# A nanobody against an Arenimonas YcgL domain-containing protein

## The starting interface

The starting design was a 121-residue nanobody that met its target, a YcgL domain-containing protein from Arenimonas, with all three CDR loops. Every structure and binding outcome here was predicted by computer rather than measured.

Target sequence: MPVFVYKSLRKPDTYLYVPARDAFGAVPEAVQAPLKPWQFVLEFELTTGRRLARVDAAVLARNLAERGFHLQFPPTVLDPLVAGGVGDG

Starting nanobody: QVQLVESGGGLVQAGGSLRLSCTASGYDLADMFLAWYRQAPGKERELVAAIDPDGDSSYADSVKGRFTISRDNTKNTVSLQMDSLKPEDTAVYYCNAIQLSARTSRIKEFWGQGTQVTVSS

Numbering is sequential along each chain, with no antibody scheme, and residues belong to the binder unless marked as the target's. F33, L47, A50 and I98 gathered around target P28–V31, at the start of a helix. In CDR2, D52 and D54 formed salt bridges with target K11. In CDR3, L100 lay against target V31, F69 and L71, and I107 against target R67 and F69. Each candidate was built on the best design so far, called the parent sequence.

## The target helix and its surroundings

With S58N+A102F engineered in, the nanobody was predicted to be an essentially unchanged partner, and the parent sequence stayed. N58 kept serine's hydrogen bond to the backbone of target A33 and also reached target R10. F102 only grazed target V59, so its ring probably buried little surface.

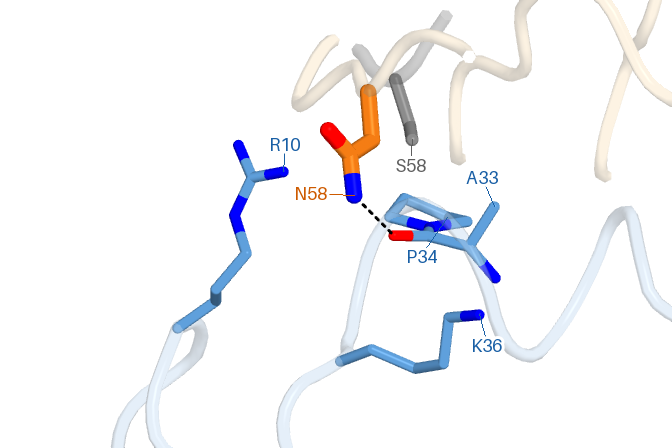
S58N near target R10, A33 and P34, with the old side chain gray, the new one orange and target residues blue. Here and below, any dashes link polar atoms that lie close in one sampled model; the text follows the consensus of the predictions, so the two can differ.

In simulations, F33Y+D52S+L100R+R106S bound far less favorably than the parent sequence, with no reliable placement. The mutations removed an acid paired with target K11 and put a charge where L100 had met hydrophobic residues. Either could have contributed.

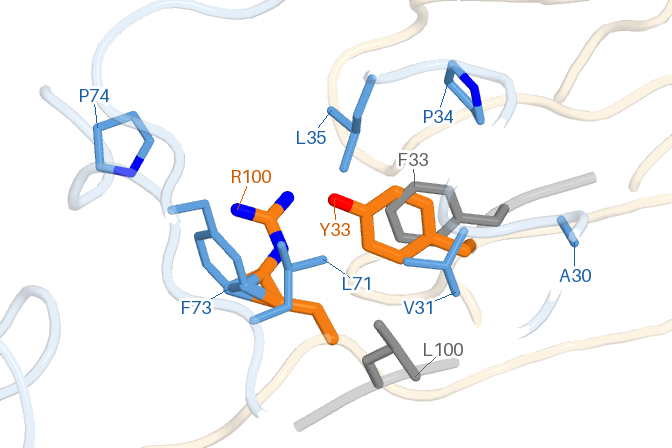
F33Y and L100R near target V31, L71 and F73.

With F33Y+S58A+I98V+A102P, binding was predicted to be better, and this became the parent sequence. Y33 traded target F73 for target A30, V98 still met target P28 and V31, and A58 stayed against target A33 without the hydrogen bond. P102 had no consistent partner. A35, Y37 and D56 gained contact with target A30, E29 and K11 respectively, while L100 left target L71. Closer seating on the helix may explain the gain, though no mutation was isolated.

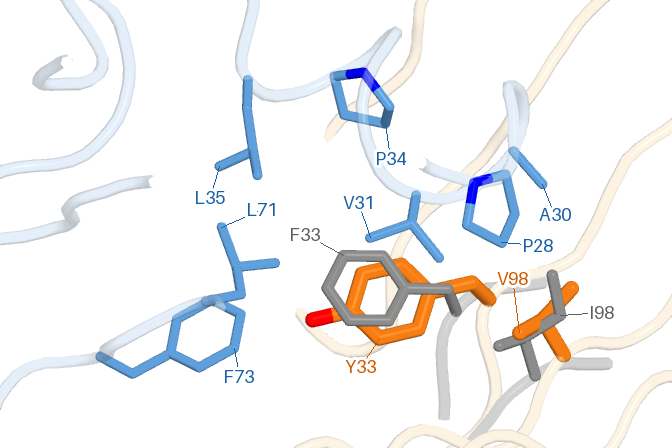
F33Y and I98V near target P28, A30 and V31.

After Y33D+D54G+D56E+V98Q, the binder showed a large loss in predicted affinity and could not be placed with confidence. Polar groups replaced the side chains covering target P28, A30 and V31, and D54G removed a salt bridge to target K11. Burying those polar groups was probably costly.

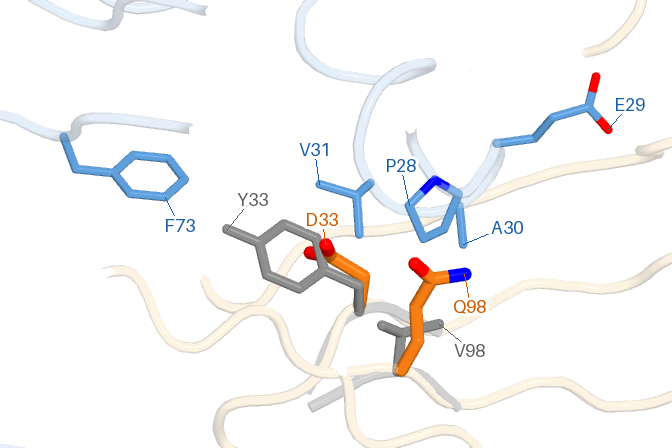
Y33D and V98Q laid onto the parent's pose, near target P28, A30 and V31.

A50L+R106E made the modelled hold on the target far looser, leaving no dependable pose. A50 had fitted against target A30 and P34, where leucine may have lacked room. R106 had only brushed target R67, but its charge reversal could also have mattered.

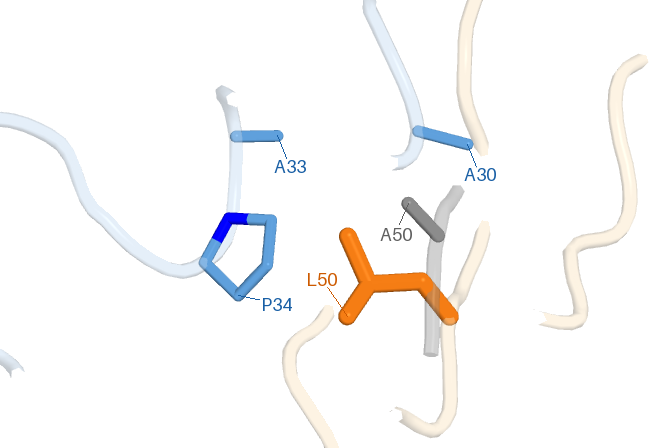
A50L near target A30, A33 and P34.

## The basic loop and the hydrophobic patch

The binder with D52A+L100I was predicted to outbind the parent sequence and replaced it. A52 gave up the salt bridge to target K11 but stayed against target P34, which Y33 now reached too. D56 switched its salt bridge from target K11 to target R10, and I100 met target F73 as leucine had. Thinning the cluster of CDR2 acids may have helped, as may isoleucine's different branching.

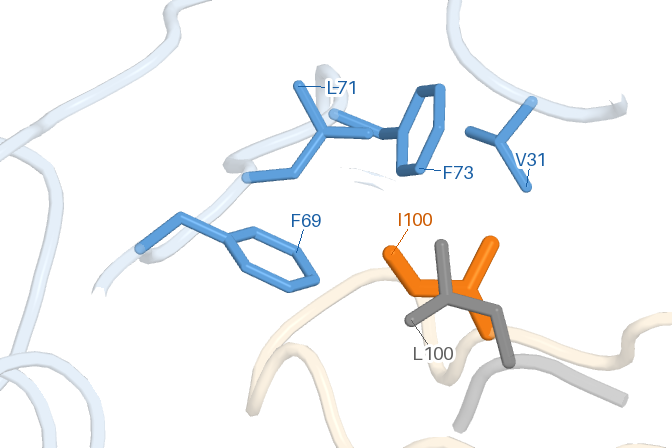
L100I near target V31, F69, L71 and F73.

In the simulated complex, L29F+M32N+S101N+S105G bound about as favorably as the parent sequence and was not kept. Positions 29, 32 and 101 had no stable contacts before or after. Glycine lost S105's hydrogen bonds to target R67 and L71, suggesting that those bonds gave little net benefit.

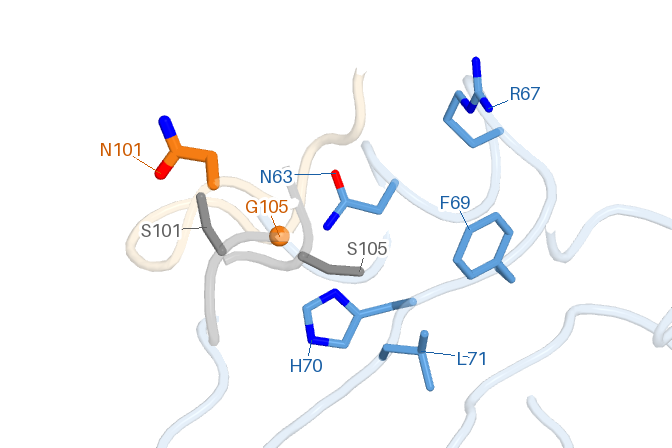
S105G and S101N near target N63, R67, H70 and L71.

With Y33L+D56S, binding was expected to be far poorer, and no trustworthy pose emerged. Y33 had spanned target A30, V31, P34 and F73, a surface leucine might cover less well. Serine also could not replace D56's charge pairing with target R10.

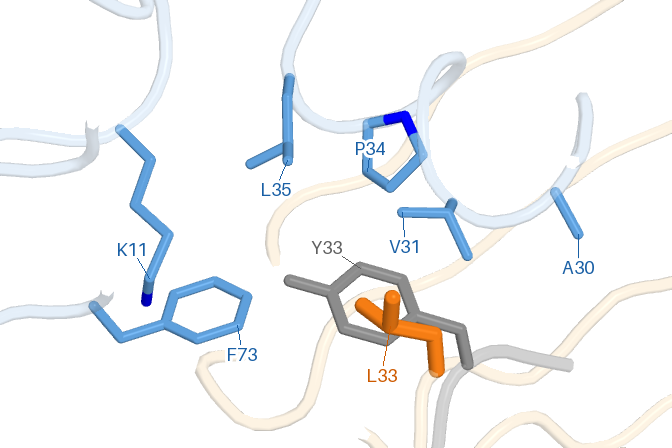
Y33L near target A30, V31, P34 and F73.

Y33I+A50L+D56Y+I100F brought a steep fall in predicted affinity and left the placement uncertain. It removed the ring at 33 and the acid facing target R10, while adding bulk against target A30, P34 and F73. These possible costs could not be separated.

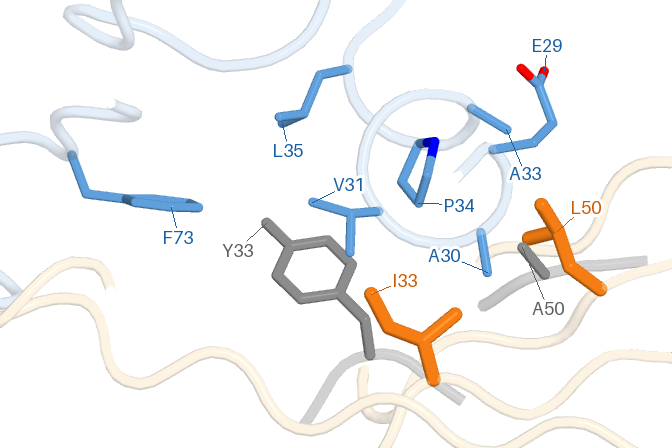
Y33I and A50L near target A30, V31 and P34.

The computed effect of Y33T+A58W+P102Y+I107Y was a far looser hold. The binder shifted, and T33 retained only target A30. W58 reached target P34, Y102 lay against target Q72 and F73 without proline's backbone hydrogen bond, and Y107 left target F69 for target P28 and R67. A50 and A52 both lost target P34, suggesting that the new aromatic contacts came with poorer seating on the helix.

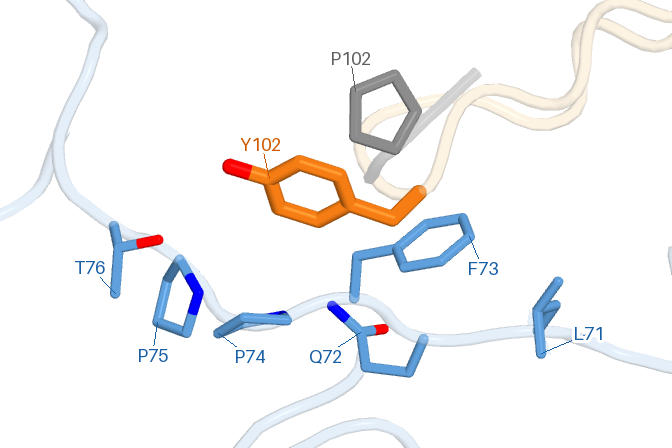
P102Y near target Q72, F73 and P75.

## The target strand and the flanking contacts

The binder with Q99Y+S105G roughly matched the parent sequence in predicted binding and was not adopted. Y99, like glutamine, found no lasting partner. G105 again shed serine's hydrogen bonds at no apparent cost, merely skimming target N63.

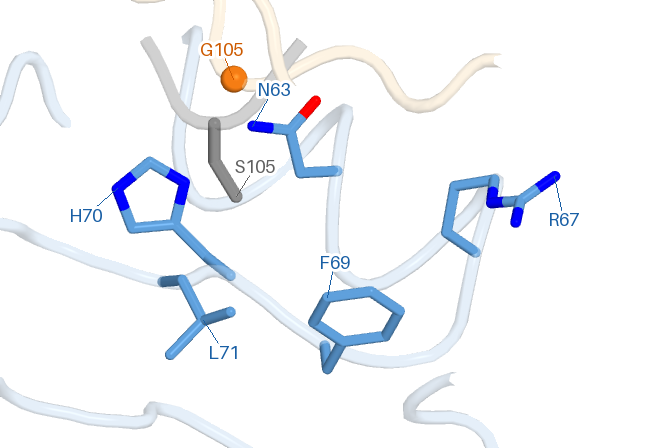
S105G near target N63, R67, H70 and L71.

Introducing D56M+S57M+I100F+I107M made a looser predicted partner. F100 added target L71, M107 added target P28, and M57 kept the backbone hydrogen bond to target R10. However, M56 touched that arginine without a salt bridge and Y33 lost target P34, losses that may have outweighed the extra packing.

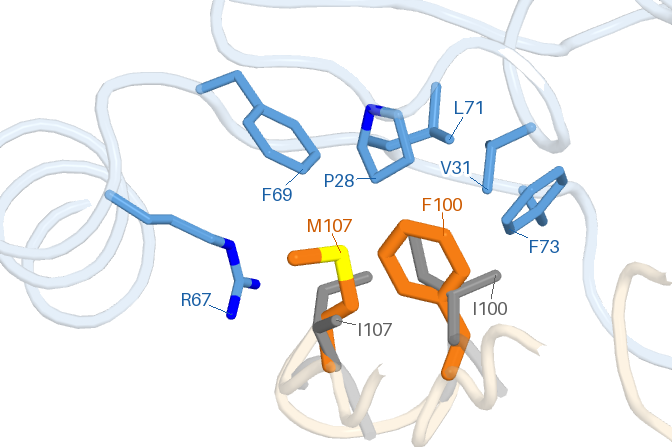
I100F and I107M near target P28, F69, L71 and F73.

Simulations had A50L+R106F binding far less favorably, with no well-defined pose. Every candidate carrying A50L had now fared badly, which pointed to crowding against target A30 and P34, although that mutation was never tested alone.

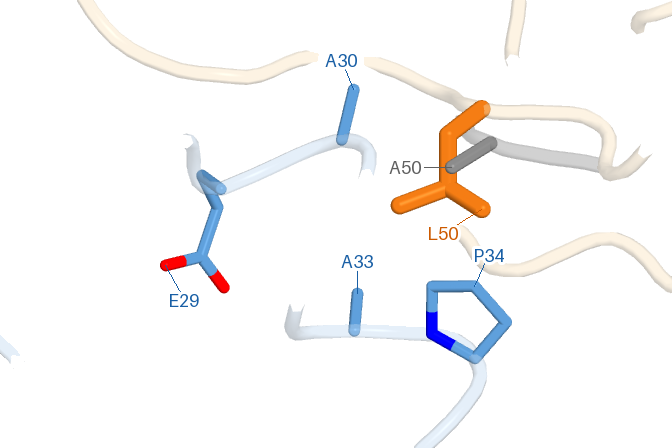
A50L near target E29, A30, A33 and P34.

With A52D+S57T+Q99Y+S105G, predicted binding was poorer. D52 regained its salt bridge to target K11 and T57 kept its backbone bond to target R10, but D56 lost its pairing with that arginine and Y33 lost target A30 and P34. Since Q99Y+S105G had been neutral, the CDR2 mutations were the likelier cause.

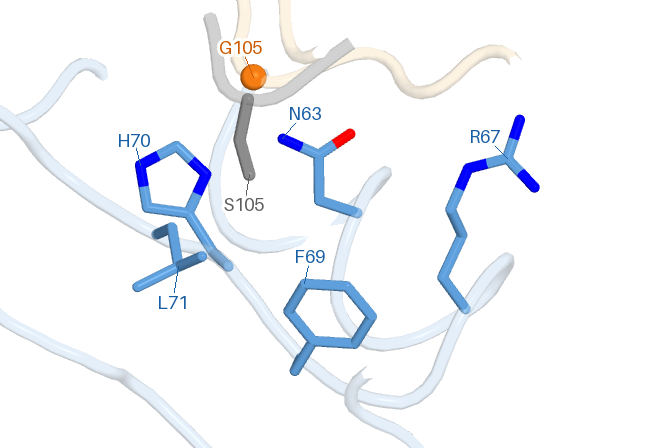
S105G near target N63, R67, F69 and H70.

## The central pocket and the interface rim

After Y33F+Q99Y+S105G+I107V, the binder gained predicted affinity and became the parent sequence. The pose shifted, setting F33 against target V31, P34 and L35, and V107 against target R67 and F69. Y99 now met V86 and G87 in the target's tail, and Y27 also reached target V86. I100 gained target F69 and P102 gained target P75, while A50 lost target P34. Because Q99Y+S105G alone had been neutral, the gain apparently needed Y33F, I107V or both, perhaps to bring Y99 within reach of the tail.

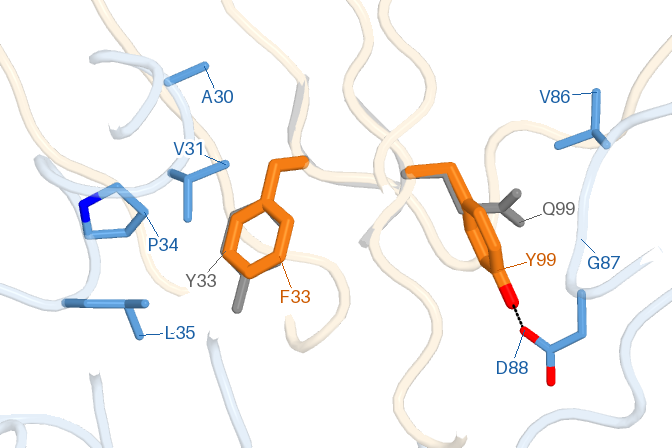
Y33F and Q99Y near target V31, P34, L35, V86 and G87, with the old binder laid onto the new pose.

D54I+G105Q greatly loosened the modelled hold. I54 could not keep the salt bridge to target K11. Q105 settled against target H70, but Y27 lost target V86, I100 lost target F69, and P102 lost its backbone bond to target Q72. Both the missing charge and the added bulk were plausible causes.

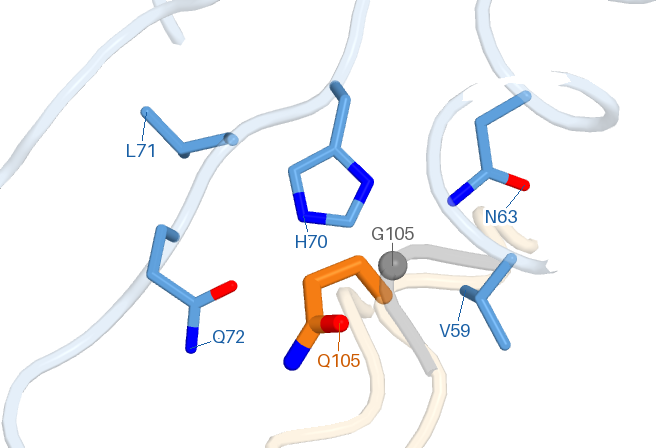
G105Q near target N63, H70 and Q72.

The binder with D31T+F33K+P102V+G105F fell far short of the parent sequence in predicted binding, and its position was unresolved. D31 had hydrogen-bonded to target T76, and P102 had rested on target F73 and P75. Lysine at the hydrophobic center and a ring in place of glycine probably fitted poorly.

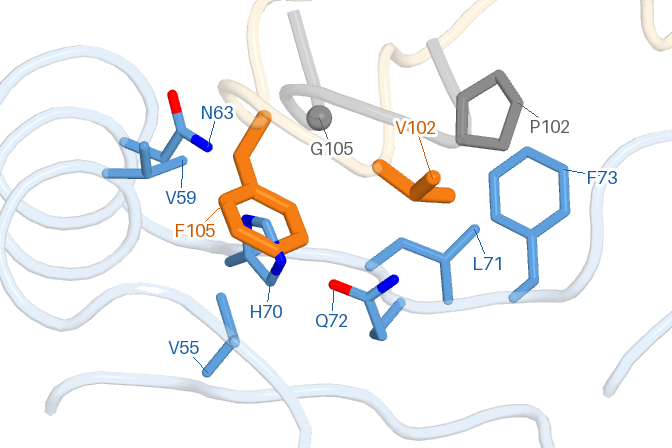
G105F and P102V laid onto the parent's pose, near target N63, H70, Q72 and F73.

## The whole interface

The best design was the candidate made with Y33F+Q99Y+S105G+I107V. Relative to the start it carried D52A+S58A+I98V+Q99Y+L100I+A102P+S105G+I107V, with position 33 back at phenylalanine. Its predicted binding was far better than the starting design's, and its interface was confidently modelled.

Final sequence: QVQLVESGGGLVQAGGSLRLSCTASGYDLADMFLAWYRQAPGKERELVAAIAPDGDSAYADSVKGRFTISRDNTKNTVSLQMDSLKPEDTAVYYCNAVYISPRTGRVKEFWGQGTQVTVSS

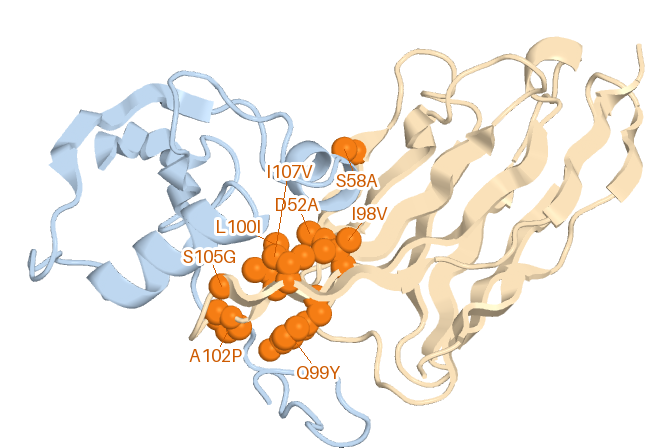
The final complex, with the target pale blue, the binder pale orange and side chains that differ from the start as orange spheres.

The predictions favored phenylalanine or tyrosine at 33 against target V31 and P34, with small alanines at 50, 52 and 58 along the same helix. They favored acids at 54 and 56 facing target R10 and K11, and compact branched side chains at 98, 100 and 107 over target P28, V31, F69, L71 and F73. In the final pose, P102 rested on target F73 and P75, glycine sufficed at 105, and Y27, Y99 and R103 engaged target V86–D88.

The changes to avoid, all inferred from combined mutations, were a nonaromatic residue at 33, leucine at 50, polar or charged groups at 98 and 100, large side chains at 105, and loss of the acid at 54 or 56.